# Reading a nanobody interface, change by change

Our starting design is a nanobody modelled against an MmcQ/YjbR family DNA-binding protein from Burkholderia.

Target sequence: MTSNPLSSPANDQPLGAAASRHADRYAPRIEAGGIVFHLRLAGGLRVEHIGIPFECRGRVFAIHRAPLLGVMQASRYDVADAATGWSIAGLRGDSVDEARAIALEALGRLSPAEWQRKFREMAKRS

Starting nanobody: QVQLAESGGGLVQAGGSLRLSCAASGRFSDPYYMGWFRQAPGKERDFVAGITGQDGKTYYADSVKGRFTITRDNYKNTLYLQMDSLKPEDTAVYYCKGFRISLRSGKEYVVWGQGTLVTVSS

Structure prediction before any mutation:
């Protein structure tokens, strides 16, 4: 049950869904124990970003530093779905370990149907 | 209203032990996650240990692994931190945190306790 280290969810085929189009330039990848992914920001912008990967039910997530400069915030870590680049609302912690633990607990409470619906809806967000 | 109340802090010599308790009251009866944090004077609040609600998996900061043990009594809705082999560096105000979220709505509920002081003398 202890799975291998986190694997890249973007095992993008040369010819798969991206074959006849440009390779999916937003596909995440694992590098040197971190994950390079494309964080979605307001206004439809995607930026290349680096996070700490973890896996739940075969899907890869990224723990990353929130790029927020609010007066009432010191430091925090958000959790993003690596494939879509969306941060998952409410999944955050004051440390990497806390963010991971919170995410695994919350995600692990989803039924298979709730899981599929959540990420299908997330893939459709503009 | 939901409250977390810490207790068990005090003065102890290096090498000694203390057990902290965090009692939850109100409607915070099924937290997804509970944890201990600490804040030394002039420093940011640091993670110490955490435990998940259903499967009871535990997480520890490297600085306390092997010395501290987090547990939860689900019947008493109480979180514990057993602190052994205490060092002067462990001196801080220790805070209990509870967390729950609905992933459907994205609404989170975060509750902090008021803190309990632990002083470790050399």
């Amino acid at each position: 049950m202890t799975s291998n280290p986190l694997s890249s969810p973007a095992n993008d085929q040369p010819l798969g869904a991206a074959a006849s189009r440009h390779a999916d330039r937003y596909a995440p990848r694992i590098e040197a124990g971190g994950i390079v992914f494309h964080l979605r920001l307001a206004g439809g912008l995607r930026v290349e970003h680096i996070g700490i990967p973890f896996e739940c039910r075969g899907r890869v997530f990224a723990i990353h530093r929130a790029p927020l400069l609010g007066v009432m915030q010191a430091s925090r870590y958000d959790v993003a779905d690596a494939a879509t680049g969306w941060s998952i609302a409410g999944l955050r912690g004051d440390s990497v370990d806390e963010a991971r633990a919170i995410a695994l607990e919350a995600l692990g409470r989803l039924s298979p149907a709730e899981w599929q619906r959540k990420f299908r809806e997330m893939a459709k967000r503009s | 209203q939901v409250q977390l109340a810490e207790s068990g802090g005090g003065l102890v010599q290096a090498g000694g032990s203390l057990r902290l308790s965090c009692a939850a009251s109100g409607r915070f009866s099924d937290p997804y996650y509970m944890g201990w944090f600490r804040q030394a004077p002039g420093k940011e609040r640091d993670f110490v240990a955490g435990i998940t609600g259903q499967d009871g998996k535990t997480y520890y900061a490297d600085s306390v692994k092997g010395r501290f043990t987090i547990t939860r009594d689900n019947y008493k809705n109480t979180l514990y931190l057993q602190m052994d082999s205490l060092k002067p560096e462990d001196t801080a105000v220790y805070y209990c945190k509870g967390f729950r979220i609905s992933l459907r709505s994205g609404k989170e509920y975060v509750v902090w306790g008021q803190g309990t002081l632990v002083t470790v003398s050399s």

All structures and shifts in binding here come from computation, not experiment. Residues are numbered sequentially along each chain, not by an antibody scheme.

The binder's Tyr32 and Tyr33, in CDR1, lie along a target helix spanning Glu98 to Arg109. From CDR3, Leu103 nestles among the target's Leu91, Ala106, Leu107 and Leu110, while the binder's Lys97 and Glu108 form salt bridges with target Glu98 and Arg92, respectively. Each step modifies the best design so far, called the parent.

## The helix face and its surroundings

Step 1: What does Y32L/Y33R/G53P do?

Result: It is expected to reduce affinity. Both CDR1 tyrosines covered the target helix, and CDR2's Gly53 grazed its Glu105 and Arg109. The variant has no reliable pose. Losing the rings may matter, but the changes cannot be separated.

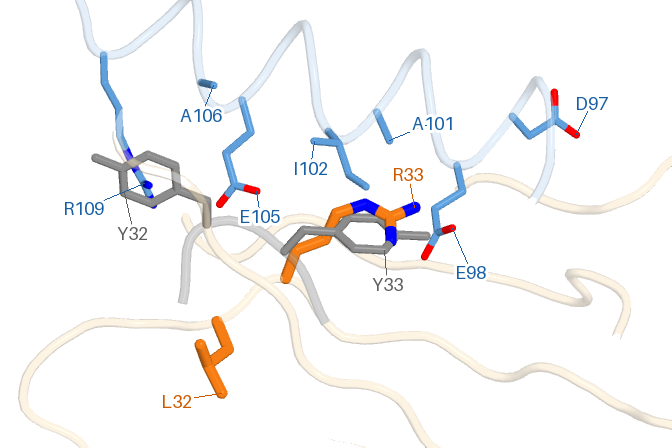
Y33R and Y32L near target Glu98, Ile102, Glu105 and Arg109, with old side chains gray, new ones orange and target residues blue. Throughout, dashed lines are the polar contacts of just the one model drawn; the text follows the consensus of the predictions, so the two can differ.

Step 2: How does D55L fare in CDR2?

Result: The change is computed to be unfavorable. The binder's Asp55 sat near the like-charged target Glu105, so leucine should relieve repulsion. Yet the binding mode becomes uncertain, which the contacts do not explain.

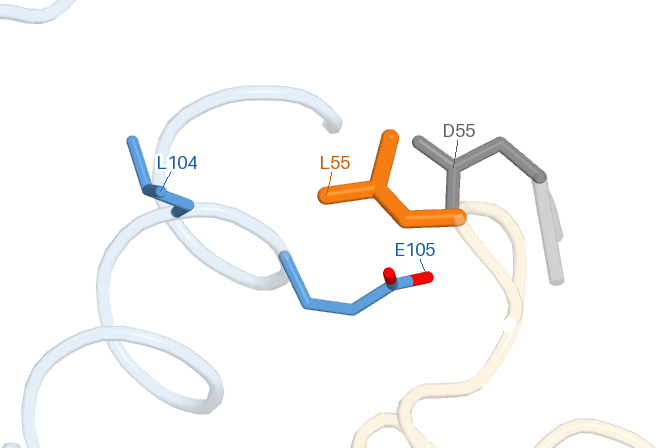
D55L beside target Leu104 and Glu105.

Step 3: What about P31Y/G106L?

Result: This pair is predicted to diminish binding. In the binder, Pro31 only brushed target Arg109, and CDR3's Gly106 had no lasting contact. No dependable pose emerges, perhaps because proline and glycine help shape their loops.

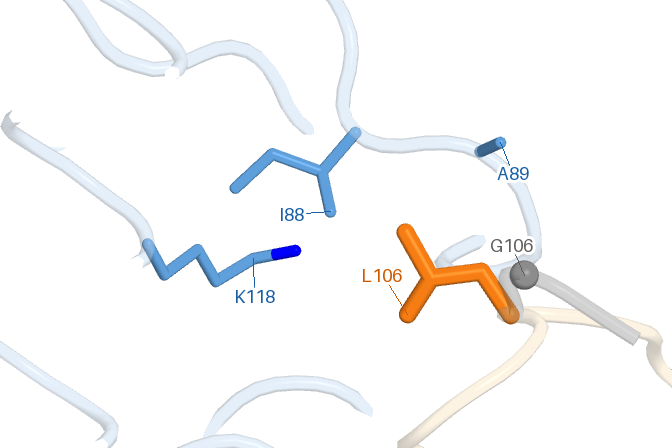
G106L with target Ile88, Ala89 and Lys118.

Step 4: What follows from Y32T/G53A/R104Y?

Result: The combination is predicted to be damaging. It shrinks the binder's Tyr32, which lay on target Glu105, Ala106 and Arg109, and alters the lightly engaged Gly53 and Arg104. With no settled pose, the cause stays open.

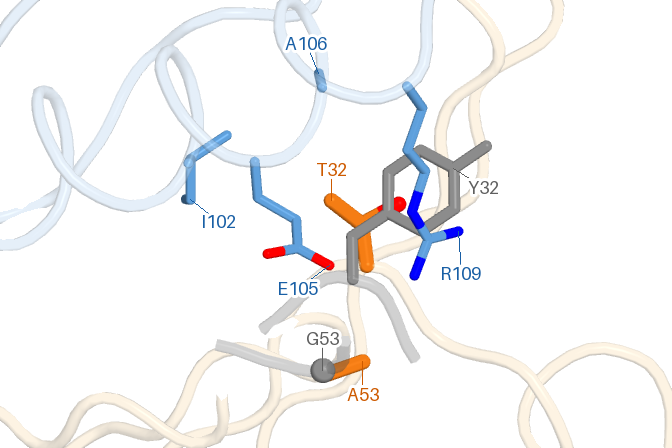
Y32T and G53A near target Ile102, Glu105, Ala106 and Arg109.

## From the target's Arg92 to its Glu105

Step 5: How does CDR3 take E108M?

Result: Affinity is expected to fall. Methionine cannot keep the binder's salt bridge to target Arg92, and the complex is no longer modelled with confidence. The cost could lie in the lost charge or in the long, greasy replacement.

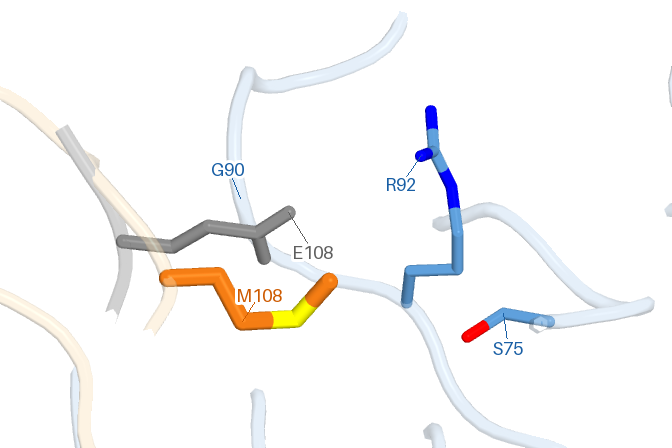
E108M near target Ser75, Gly90 and Arg92.

Step 6: What happens with Y33L?

Result: The swap is computed to be unfavorable. The binder's Tyr33 rested on target Glu98, Ala101 and Ile102, and leucine leaves the pose unresolved. This suggests that the site needs the broad ring or its hydroxyl, beyond plain hydrophobicity.

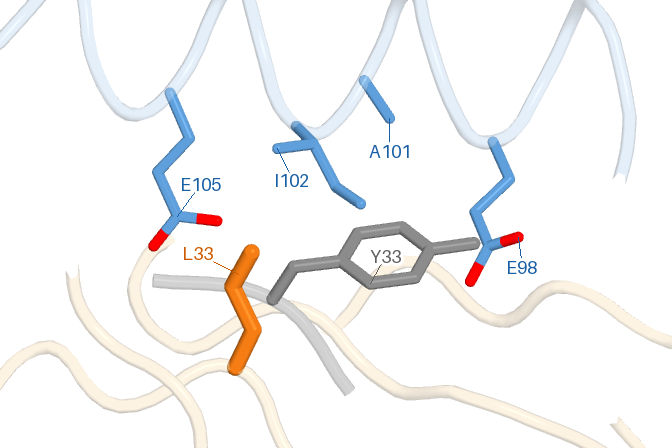
Y33L facing target Glu98, Ala101, Ile102 and Glu105.

Step 7: What does Y32T/I101V bring?

Result: It is expected to enhance affinity, and becomes the parent. The binder's Thr32 keeps target Glu105 and Ala106, trading Arg109 for Ile102. In CDR3, Val101 stays on target Gly90 but releases Leu91. Smaller side chains may seat the loops better, though neither change is tested alone.

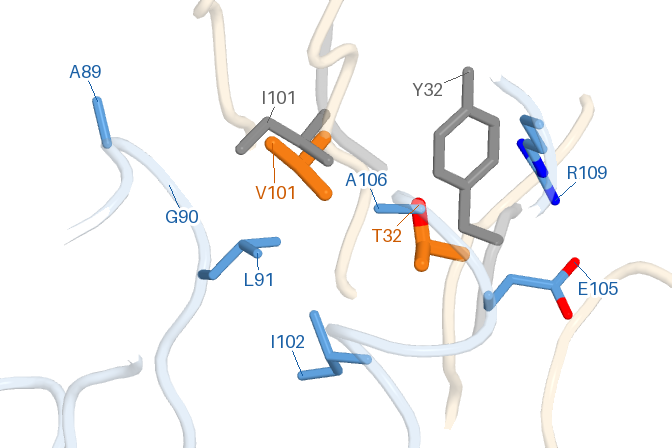
Y32T and I101V with target Gly90, Leu91, Ile102, Glu105 and Ala106.

Step 8: And G53N/Q54S/D55R, all in CDR2?

Result: The set is predicted to be tolerated, without displacing the parent. The binder's Asn53 is as peripheral as glycine was. Ser54 keeps a backbone hydrogen bond to target Glu105 and adds a side-chain bond, while Arg55 replaces charge repulsion with a backbone bond to the same glutamate. Why this brings no gain is unclear.

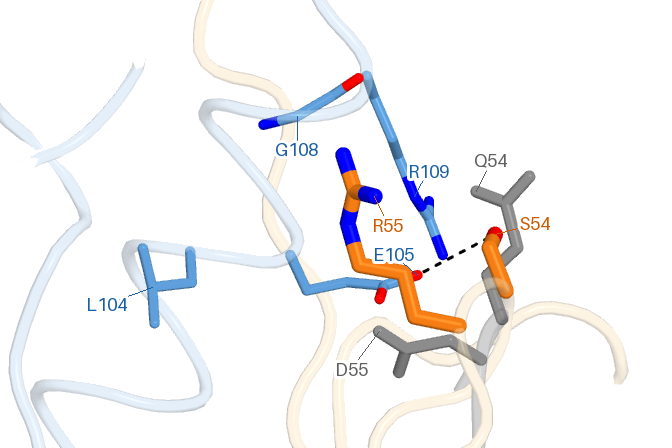
Q54S and D55R near target Leu104, Glu105 and Arg109.

## The helix and the Gly90 loop

Step 9: Where does T32V/L103T/E108V lead?

Result: It is predicted to diminish binding sharply, with no trustworthy pose. The binder loses Thr32's hydroxyl at the helix, the bridge to target Arg92, and Leu103's fit among the target's leucines. A short, polar threonine plausibly suits that oily patch poorly, but the blame may be shared.

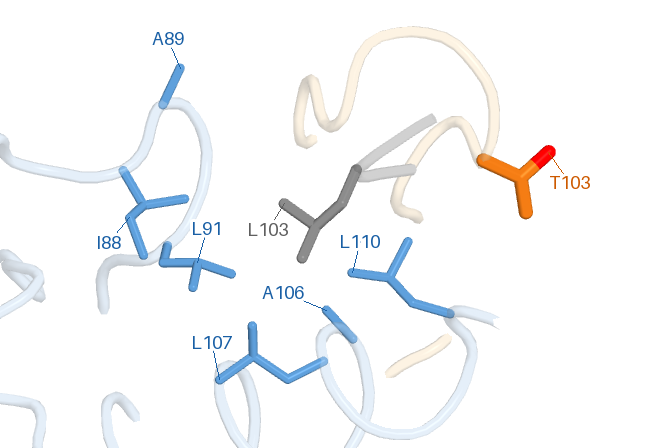
L103T, with the variant laid onto the parent's pose, among target Leu91, Ala106, Leu107 and Leu110.

Step 10: What comes of T32I/Y33L/V101P?

Result: The trio is computed to be strongly unfavorable, and its placement is uncertain. Y33L was costly alone. Isoleucine may also crowd the target helix, and proline could bend CDR3 where it meets target Gly90.

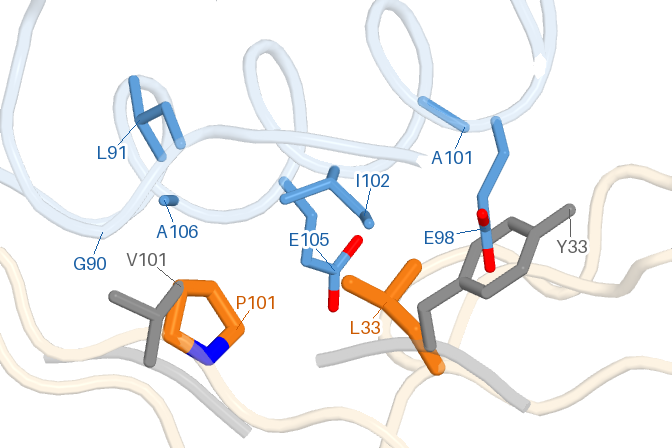
Y33L and V101P with target Gly90, Leu91, Glu98, Ala101 and Ile102.

Step 11: What is the effect of E108G?

Result: It is predicted to be neutral, so the parent stays. Glycine gives up the salt bridge to target Arg92 and makes no lasting contact in return. The bridge apparently adds little here, perhaps because water competes for both charges.

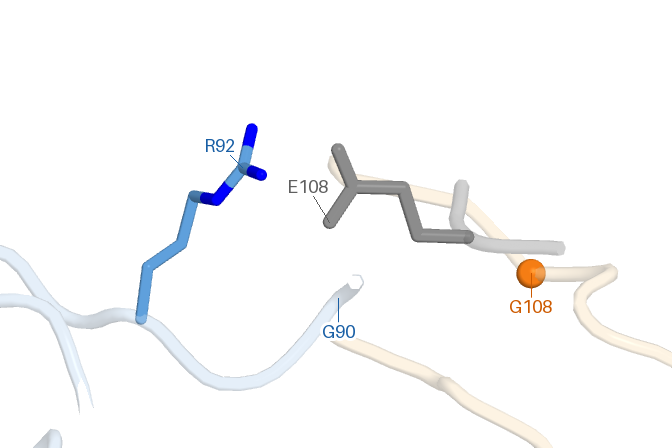
E108G beside target Gly90 and Arg92.

Step 12: How does D55L/F99Y/V110S perform?

Result: It is predicted to boost binding greatly, and is carried forward. In CDR3, Tyr99 retains phenylalanine's contact with target Ile102 and adds a hydrogen bond to the backbone of target Gly90. The binder's Leu55 removes the repulsion with target Glu105, while Ser110, like the valine before it, makes no steady contact. The new bond is an appealing explanation, especially as D55L alone set back the starting design, but no variant isolates it.

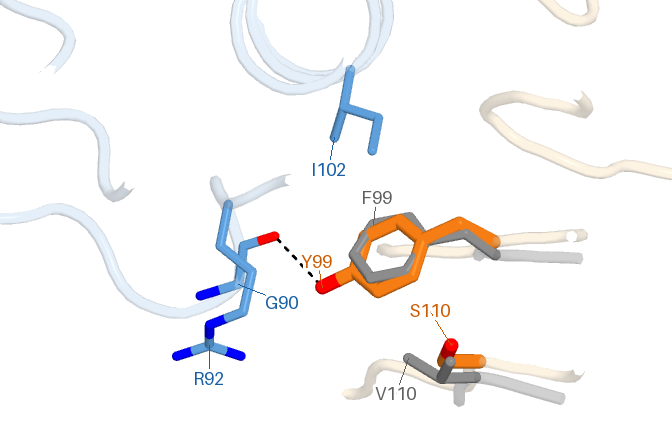
F99Y and V110S with target Gly90, Arg92 and Ile102.

Step 13: What does Y59V/E108Q change?

Result: Expected affinity stays about level, and the parent is kept. In CDR2, Val59 touches target Asp97 where tyrosine touched Ala101. The binder's Gln108 replaces the salt bridge with glancing contacts to target Ala89, Gly90 and Arg92. Both positions seem to have some latitude.

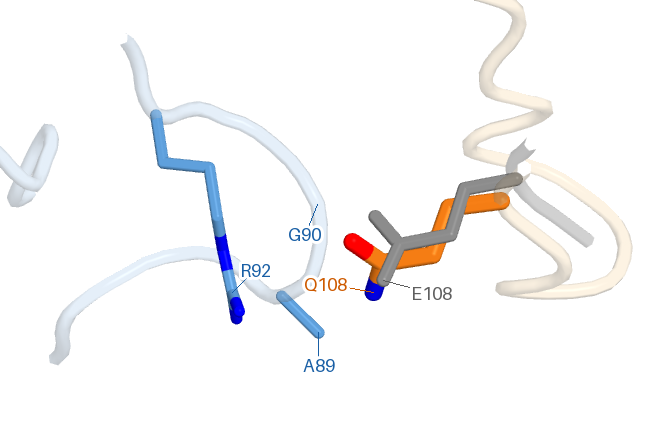
E108Q near target Ala89, Gly90 and Arg92.

## The leucine patch and its neighbors

Step 14: How does L103M fare?

Result: It is expected to reduce affinity. Methionine keeps target Leu91, Ala106, Leu107 and Leu110 and also reaches Ile88, while the binder's Glu108 gains contact with target Gly90. Wider contact is evidently not enough: compact, branched leucine may fit better than a flexible chain.

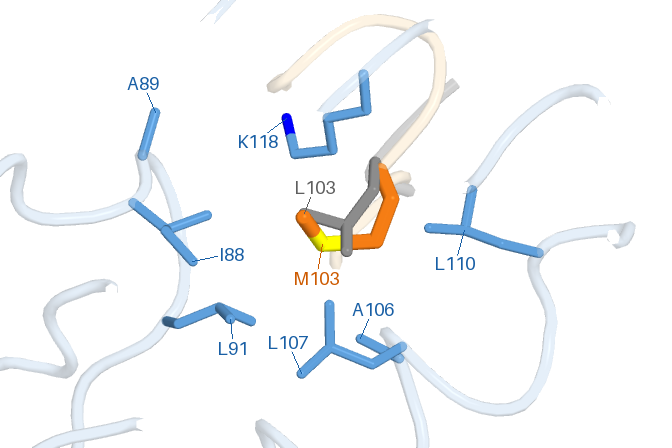
L103M among target Ile88, Leu91, Ala106, Leu107 and Leu110.

Step 15: What about L55Y/L103Y?

Result: The pair is predicted to be severely damaging. The binder's Leu55 only skimmed target Glu105, whereas Leu103 sat within the hydrophobic patch. No convincing pose remains. A bulky ring with a polar tip may fit the patch badly, though Tyr55 could contribute.

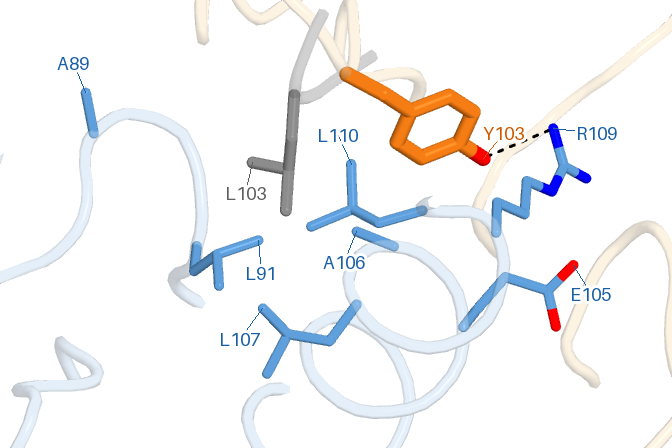
L103Y with target Leu91, Ala106, Leu107 and Leu110.

Step 16: And Y99Q/L103F?

Result: This is computed to be highly unfavorable. The binder's Gln99 still touches target Ile102 but bonds to the backbone of Arg92 instead of Gly90. Phe103 extends across the patch to target Ile88 and Lys118. The pose shifts: the binder's Asp46 gains a salt bridge to target Arg25, and its Arg104 loses target Glu114. The larger ring may pry the binder out of place, but either change could be responsible.

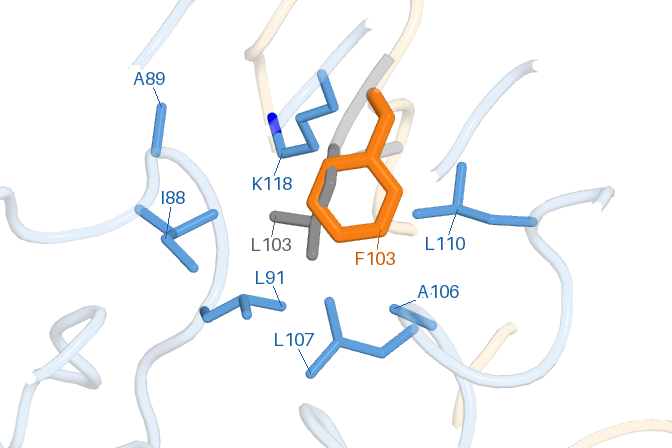
L103F, with the parent laid onto the new pose, among target Ile88, Leu91, Leu107, Leu110 and Lys118.

Step 17: What does Y33L/T52I do?

Result: Binding is predicted to diminish steeply, and the pose becomes unreliable. Tyr33 again gives way to leucine, while CDR2's Thr52, which rested on target Ala101 and Glu105, turns larger and nonpolar. The outcome echoes step 6, leaving the share of T52I unknown.

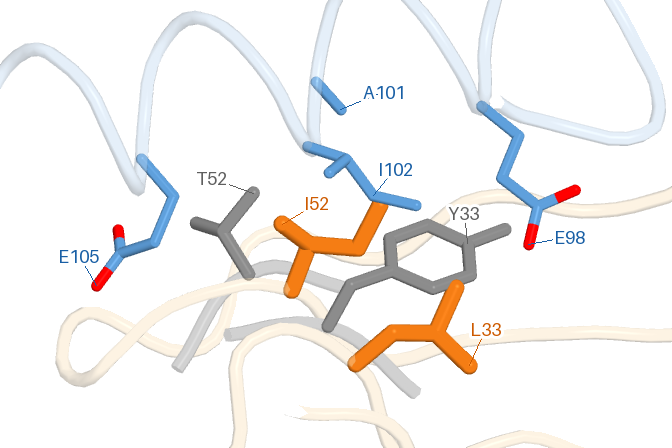
T52I and Y33L facing target Glu98, Ala101, Ile102 and Glu105.

Step 18: What happens with E108S?

Result: The change is predicted to be advantageous, and is kept. Serine abandons the bridge to target Arg92 and only brushes Gly90, so contacts do not explain the gain. With glycine and glutamine tolerated and methionine unfavorable in earlier parents, a small polar residue may simply suit this edge of CDR3.

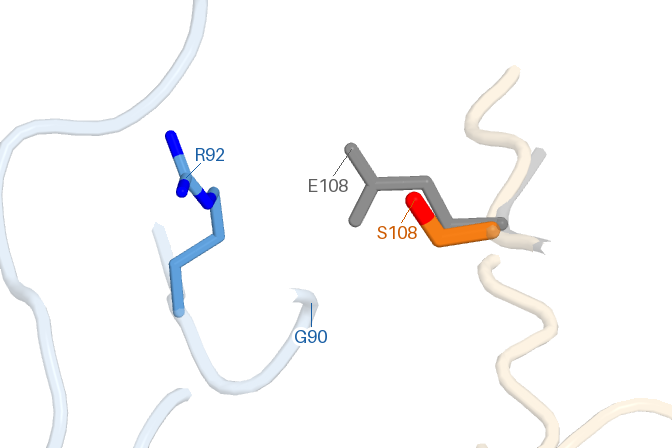
E108S beside target Gly90 and Arg92.

## The whole interface

The best design carries Y32T/D55L/F99Y/I101V/E108S/V110S. It is expected to bind far better than the starting nanobody, and its interface is modelled with confidence.

Final nanobody: QVQLAESGGGLVQAGGSLRLSCAASGRFSDPTYMGWFRQAPGKERDFVAGITGQLGKTYYADSVKGRFTITRDNYKNTLYLQMDSLKPEDTAVYYCKGYRVSLRSGKSYSVWGQGTLVTVSS

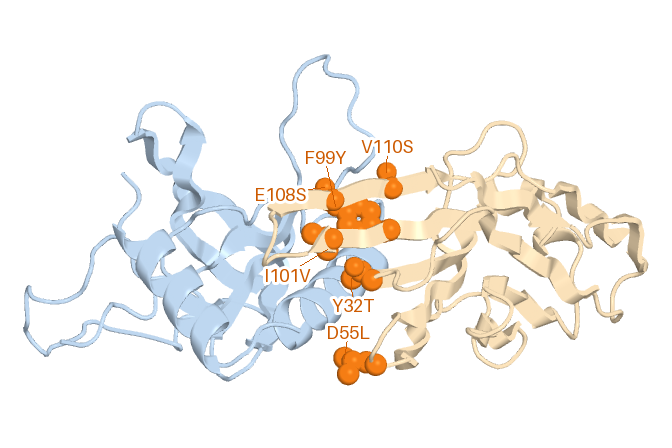
The final complex, with the target pale blue, the binder pale orange and side chains that differ from the start as orange spheres.

The predictions favor two binder anchors. Tyr33 covers target Glu98, Ala101 and Ile102, hydrogen bonding to Glu98 in the final model. Leu103 fills the patch formed by target Leu91, Ala106, Leu107 and Leu110. Every variant replacing either anchor fares worse.

Around them, the favored binder has small, branched side chains at 32 and 101, and a tyrosine at 99 reaching the backbone of target Gly90, although these arrived in combinations. Its framework residues Phe37 and Phe47 cover the target around Asp94 to Glu98. Salt bridges join binder Lys97 to target Asp94 and Glu98, binder Asp30 to target Arg109, and binder Arg104 to target Glu114, though none is tested alone.

The predictions argue against leucine at binder position 33, longer or aromatic side chains at 103, and methionine at 108. At that last position, they prefer a small, polar serine to a salt bridge with the target's Arg92.